User: The target is a YdhG-like domain-containing protein from Gammaproteobacteria, possibly just one domain of it: MTDPCIQALLQDWQQTSPELHALAVAIRESVHAIAPEASEQVKYGGLLFSHPNGKDEGFCGIFVYTSHCSVEFGRGAELPNPHQQLQGKGKYRRHIKLNSLADIQTSHLTETLQAAWLLVNQ

The starting design is a 70-residue minibinder: QQQEEEDDDERARRRRRLYLLLAEVMRQLRRGRGFVEIPPELAGVEEGDEDAVEFLAMMTQIFLRRLRRQ

In silico complex, binder last:
Amino acid sequence: MTDPCIQALLQDWQQTSPELHALAVAIRESVHAIAPEASEQVKYGGLLFSHPNGKDEGFCGIFVYTSHCSVEFGRGAELPNPHQQLQGKGKYRRHIKLNSLADIQTSHLTETLQAAWLLVNQ
Amino acid sequence: QQQEEEDDDERARRRRRLYLLLAEVMRQLRRGRGFVEIPPELAGVEEGDEDAVEFLAMMTQIFLRRLRRQ
């Protein structure tokens, strides 16, 4: 993908926090591996992924804070939560916070991404 | 300019609002205003909302860097 807005955001993250940029890139790679057809765009300072014909925040989004990355799920309340990693009190949305590369595995992020992609593909 | 009013998660709603308000502040700076007024909503970010403070800090650094490049 050659979207200049995405490249600019990745560069901004890298220049602000190389460690959290590396984490965000690793998360983004997981999203691409699970959902290569997902559309990707920059909105509200983050990366939003959706089914090509779906709503913007219907699949997931990646946001970077000063101490962690957050993966947001617009239909998070419909997702299985067997590992109790989905946080949030909203009617629809949930999120997972990650502080390091190891958290990708220990938060079971890939499992949740797979469930979210299956949900929006139906 | 459409507002995002369908999000019922207060965390996500607050993040989007902070982004939009900060983007407006940075737009005013680009147009050469002699001063910057903090929108009331940004001034009301509470000390106990650490995620909102962190996001504001991250986006402020990004926007200031972008302004310098322009």

Where do they meet?

Reply: The binder's first and third helices lie across target strands bearing Phe63, Glu72, His95 and Lys97. Around these are target loops carrying Tyr44, Tyr65 and the stretch from Lys89 to Arg93, and a target helix with Asp12, Gln15 and Thr16. All structures here are modeled, so every effect on binding is a prediction, not a measurement.

User: The first trial is Y19V. In the binder's first helix, Tyr19 rests against the target's Tyr44 and Gly45. What happens?

Reply: Predicted affinity is lower. Val19 still meets Tyr44 but loses Gly45, probably because a short, branched side chain covers less of this loop than an aromatic ring.

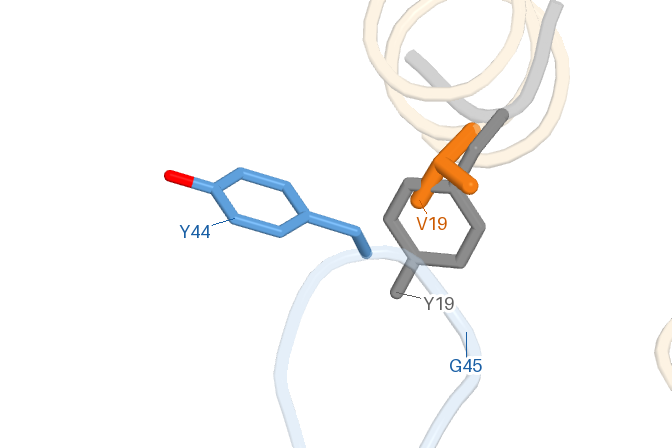
Y19V beside target Tyr44 and Gly45, with the old side chain gray, the new one orange and target residues blue. These views use one predicted model apiece and draw its polar contacts as dashes; the description keeps to bonds found in a majority of the models.

User: What about D9E, in the same helix? Asp9 touches the target's Arg93 and sits near the like charge of its Glu72.

Reply: This is predicted to strengthen binding. Glu9 forms a salt bridge with Arg93, lies against target Tyr92 and hydrogen-bonds to the backbone of both. Nearby, binder Asp8 gains hydrogen bonds to target Lys89 and His95. The extra methylene seems to bring the carboxylate within reach of the loop and away from Glu72. The best design so far now carries Glu9.

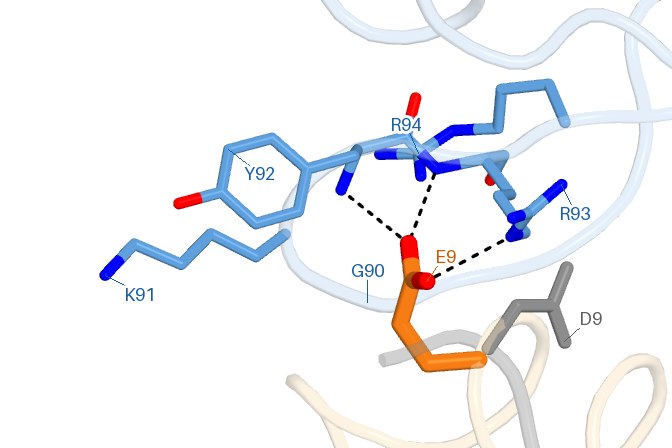
D9E with the target stretch from Gly90 to Arg94.

User: How does D7T fare? Asp7, in the loop before the first helix, contacts the target's Lys89.

Reply: It ranks about the same and is not kept. Thr7 touches target Lys89 and Gly90, while binder Glu9 loses its salt bridge and binder Arg11 some hydrogen bonds. A negative charge appears unnecessary at position 7.

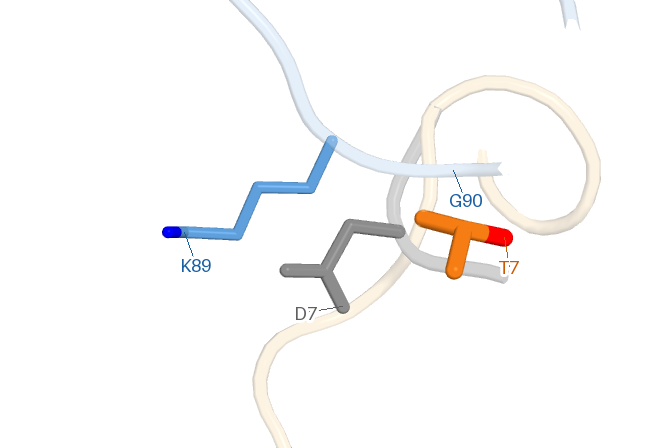
D7T near target Lys89 and Gly90.

User: In that loop, Glu5 makes a backbone-to-backbone hydrogen bond with the target's Lys91. What does E5D do?

Reply: Predicted affinity is higher. Asp5 trades that bond for a salt bridge with target Lys89, so the shorter acid may suit a different placement against this basic loop. Asp5 joins Glu9 in the best design so far.

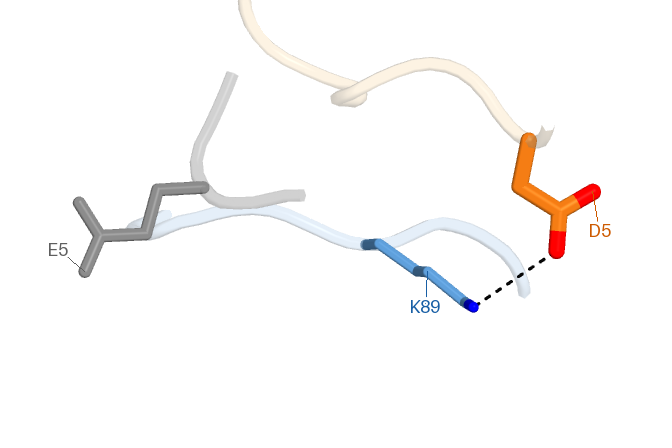
E5D near target Lys89, with the old binder laid onto the new pose.

User: Now R65L, in the third helix. Binder Arg65 leans on the target's Gln15 and hydrogen-bonds to its backbone and to target Thr16.

Reply: Predicted binding hardly changes, and Arg65 stays. Leucine keeps the contact with Gln15 but cannot make the hydrogen bonds, which suggests they contribute little.

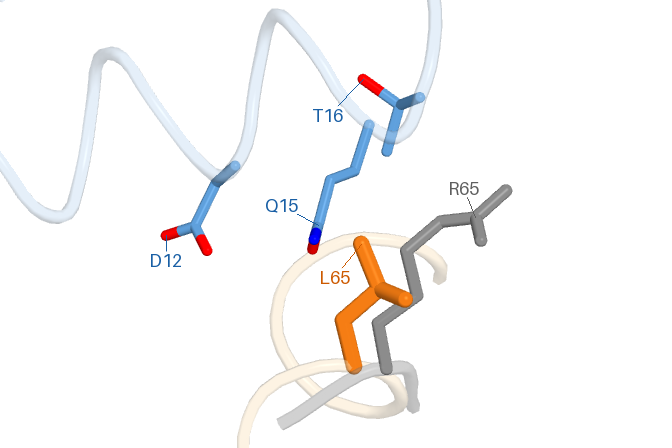
R65L beside target Asp12, Gln15 and Thr16.

User: And L64A? The neighboring Leu64 has no lasting contact with the target.

Reply: The ranking is essentially unchanged. Alanine makes no steady contact either, as fits a position outside the interface, and the substitution is dropped.

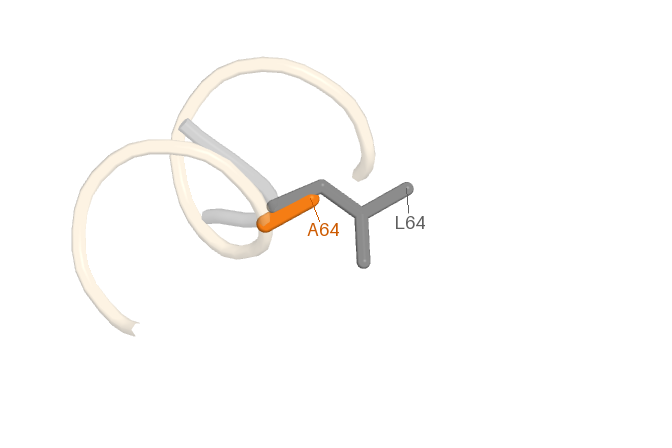
L64A, with no target residue close enough to draw.

User: What if binder Arg65, with its bonds to the target's Gln15 and Thr16, is changed by R65E?

Reply: That is predicted to impair binding. Glu65 only grazes Gln15. Leucine gives up the same hydrogen bonds without penalty, so the likelier cause is the thinner contact, or a negative charge in the region of target Asp12.

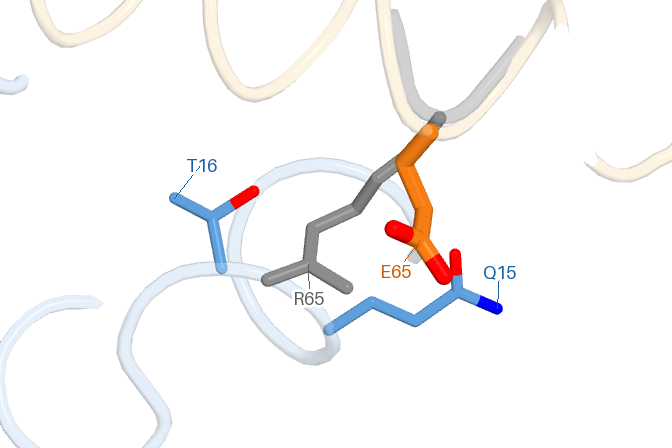
R65E beside target Gln15 and Thr16.

User: Next is E6L. Glu6, in the binder's opening loop, just brushes the target's Lys89.

Reply: Predicted affinity stays level, and Glu6 remains. Leu6 is equally peripheral, so this position seems indifferent to charge. Binder Arg11 loses its hydrogen bonds to target Tyr65 and Ser70 at no evident cost.

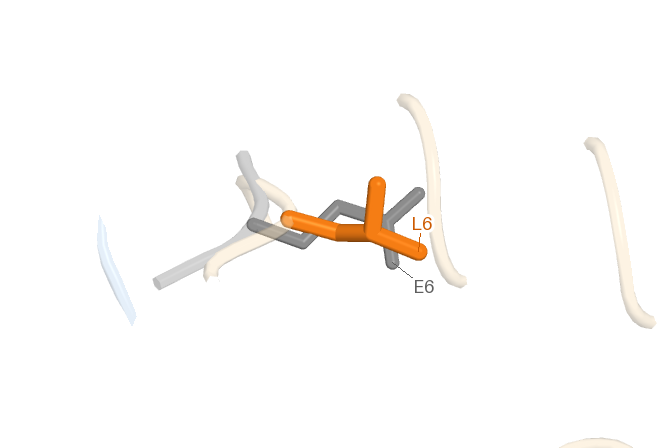
E6L, with no target residue near enough to show.

User: In the first helix, Arg16 lies against the target's Tyr44. How does R16L compare?

Reply: It ranks lower. Leu16 still touches Tyr44, but binder Leu20 no longer does. Arginine's long, flat-tipped side chain may fit the aromatic ring better, though the contacts leave this uncertain.

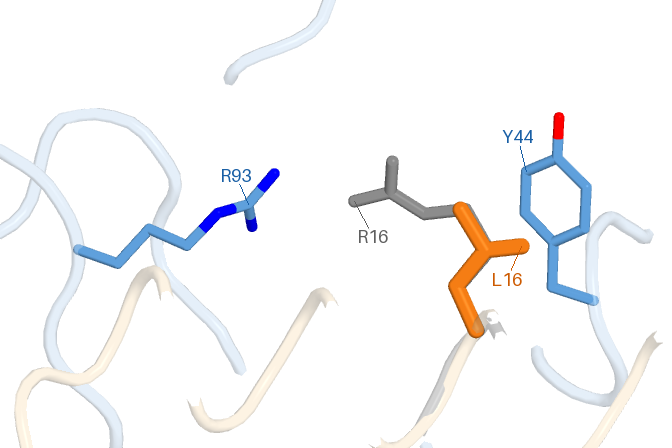
R16L with target Tyr44 and Arg93.

User: What about R68A? Arg68, late in the third helix, makes no stable target contact.

Reply: There is no clear predicted effect, and it is not adopted. Ala68 also stays clear of the target, so the long basic side chain looks dispensable.

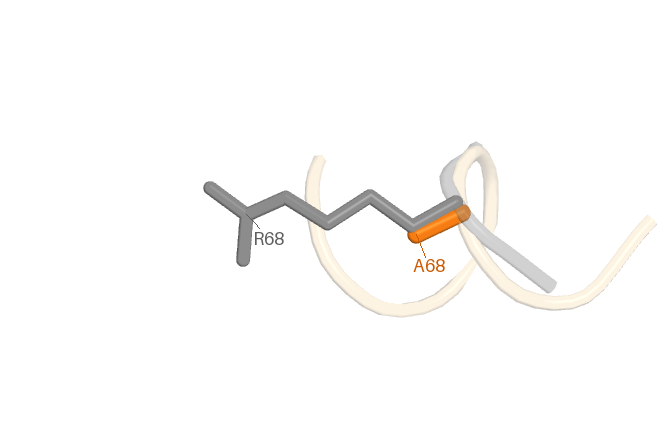
R68A, with no target residue within drawing distance.

User: Binder Ala12, in the first helix, sits against the target's Arg93. What comes of A12E?

Reply: It ranks alongside the best design so far, which keeps Ala12. Glu12 gains a salt bridge with Arg93 but also approaches target Glu72. Attraction and repulsion plausibly cancel.

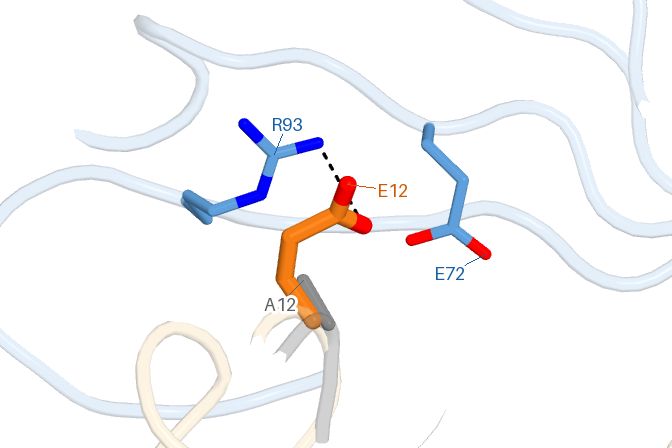
A12E with target Glu72 and Arg93.

User: Then F55Q. In the third helix, Phe55 nestles against the target's Phe63 and Tyr65.

Reply: Predicted affinity is much lower, and the variant cannot be placed on the target with confidence. With no reliable contacts to read, the inference is that a flexible, polar amide cannot replace a ring in this aromatic cluster.

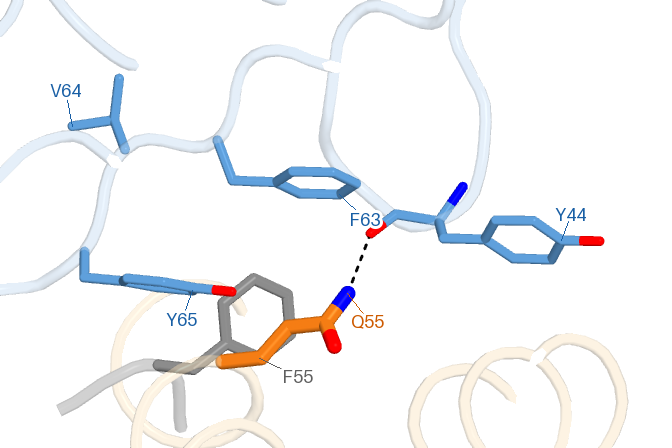
F55Q with target Tyr44, Phe63, Val64 and Tyr65.

User: One turn earlier, Asp51 touches the target's Tyr65 and forms a salt bridge with its Lys97. What does D51N do?

Reply: It is predicted to weaken binding greatly. Asn51 keeps the Tyr65 contact but loses the salt bridge. The two side chains are nearly the same size, which points to the charge as the important feature.

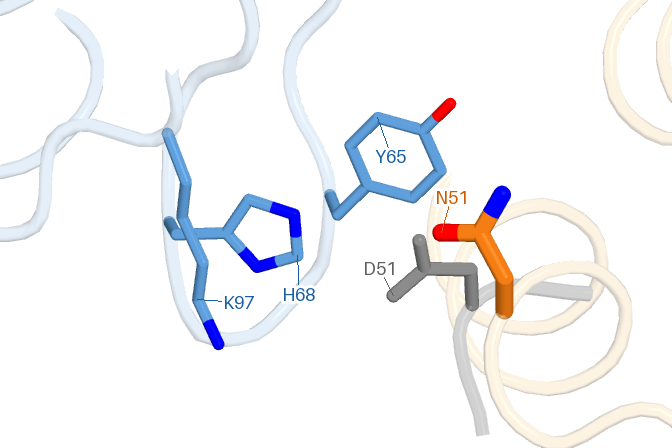
D51N with target Tyr65, His68 and Lys97.

User: And E9Q? Glu9 hydrogen-bonds to the backbone of the target's Tyr92 and Arg93 and pairs with the Arg93 charge.

Reply: This ranks far lower. Gln9 scarcely reaches Tyr92, and binder Asp8 loses its backbone bond to target Lys89. Glutamate's length is apparently not enough without its charge.

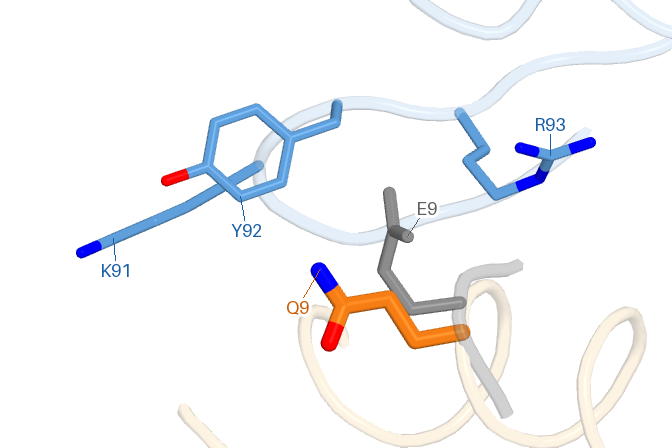
E9Q beside target Lys91, Tyr92 and Arg93.

User: How about R15T? Binder Arg15, in the first helix, lies on the target's Phe63, hydrogen-bonds to its Tyr65 and forms a salt bridge with its Glu72.

Reply: Predicted affinity falls sharply, and no dependable binding arrangement emerges. Threonine presumably lacks both the reach and the positive charge to tie these target residues together.

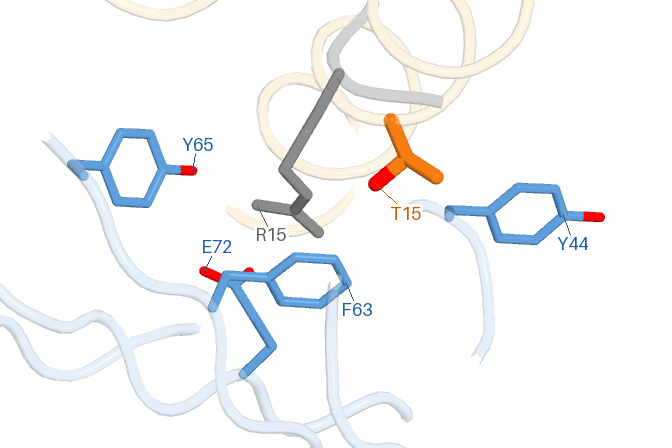
R15T laid onto the earlier design's pose, with target Tyr44, Phe63, Tyr65 and Glu72.

User: Further along that helix, Leu20 contacts the target's Tyr44. What about L20F?

Reply: Predicted binding is much the same, so Leu20 stays. Phe20 also meets Tyr44, and binder Asp8 picks up contacts with target Arg94 and His95. Either hydrophobic side chain seems adequate here.

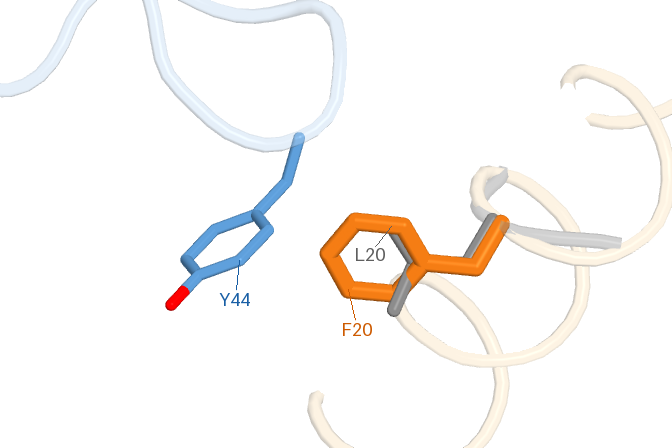
L20F beside target Tyr44.

User: In the best design so far, Asp7 only skims the target's Lys89 and Gly90. How does D7E fare?

Reply: It is predicted to impair binding severely. Glu7 has no steady target contact, and binder Asp8 loses its hydrogen bonds to target Lys89 and His95. Since threonine is tolerated, the longer side chain may unsettle the start of the helix, but Asp7's own slight contacts do not explain so large an effect.

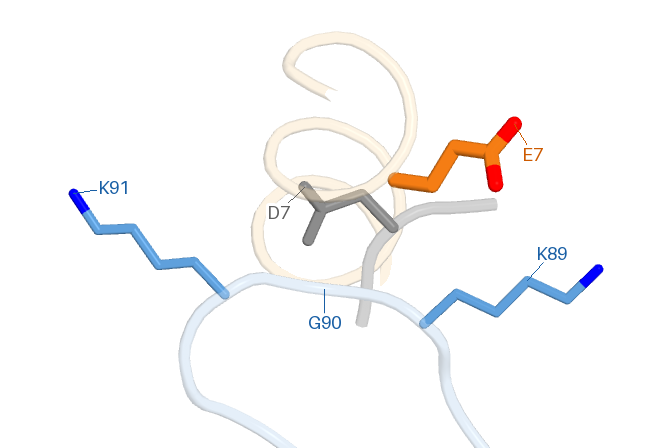
D7E near target Lys89, Gly90 and Lys91.

User: Now D8E. Asp8 shares a backbone hydrogen bond with the target's Lys89, bonds to its His95, touches its Arg93 and lies near its Glu72.

Reply: The variant ranks much lower. Yet Glu8 keeps those hydrogen bonds and adds packing against target Gly88 and Lys89, so the contacts do not account for the result. The longer acid may simply fit with more strain.

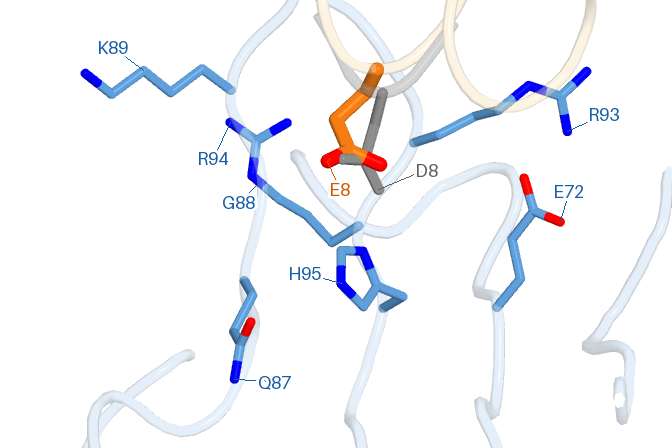
D8E with target Glu72, Gly88, Lys89, Arg93 and His95.

User: What does E9Y do, given Glu9's backbone bonds to the target's Tyr92 and Arg93 and its salt bridge with the latter?

Reply: Predicted affinity is far lower. Tyr9 finds no lasting contact, and binder Asp8 again loses its bond to target Lys89. Taken with aspartate and glutamine, this suggests the position needs both negative charge and glutamate's reach.

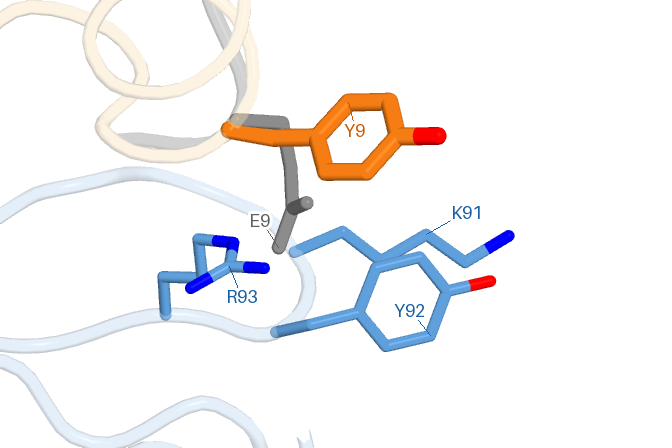
E9Y beside target Lys91, Tyr92 and Arg93.

User: Which design comes out best overall?

Reply: The one carrying D9E and E5D, which ranks higher than the start and has a confidently predicted interface.

Its sequence is: QQQEDEDDEERARRRRRLYLLLAEVMRQLRRGRGFVEIPPELAGVEEGDEDAVEFLAMMTQIFLRRLRRQ

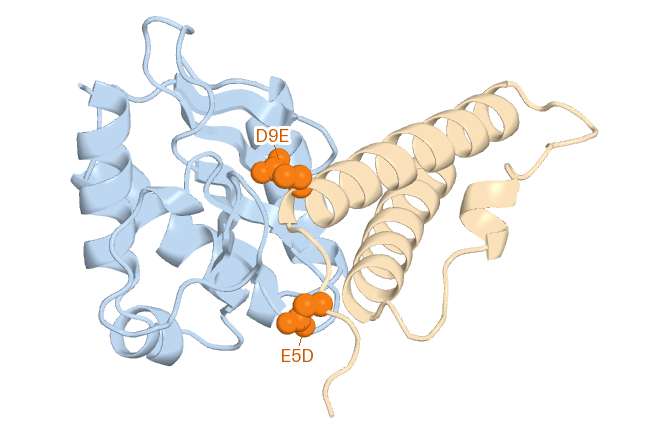
The final complex, with the target pale blue, the binder pale orange and the side chains that differ from the start as orange spheres.

User: So what does this target want from a binder?

Reply: The predictions favor an aromatic center with well-placed charges around it. Binder Phe55 packs with target Phe63 and Tyr65, while binder Arg15 and Asp51 pair with target Glu72 and Lys97, respectively. The target's basic loop, from Lys89 to Arg93, favors acids of particular lengths: aspartate at binder positions 5 and 8, and glutamate at 9. Against target Tyr44, binder Tyr19 and Arg16 are preferred to the smaller aliphatic residues tried.

Binder positions 6, 12, 20, 64 and 68 tolerate the substitutions tried, as do 7 with threonine and 65 with leucine. The predictions argue against neutralizing the acids at 9 and 51, shortening Arg15, making position 55 polar, lengthening the aspartates at 7 and 8, or putting glutamate at 65.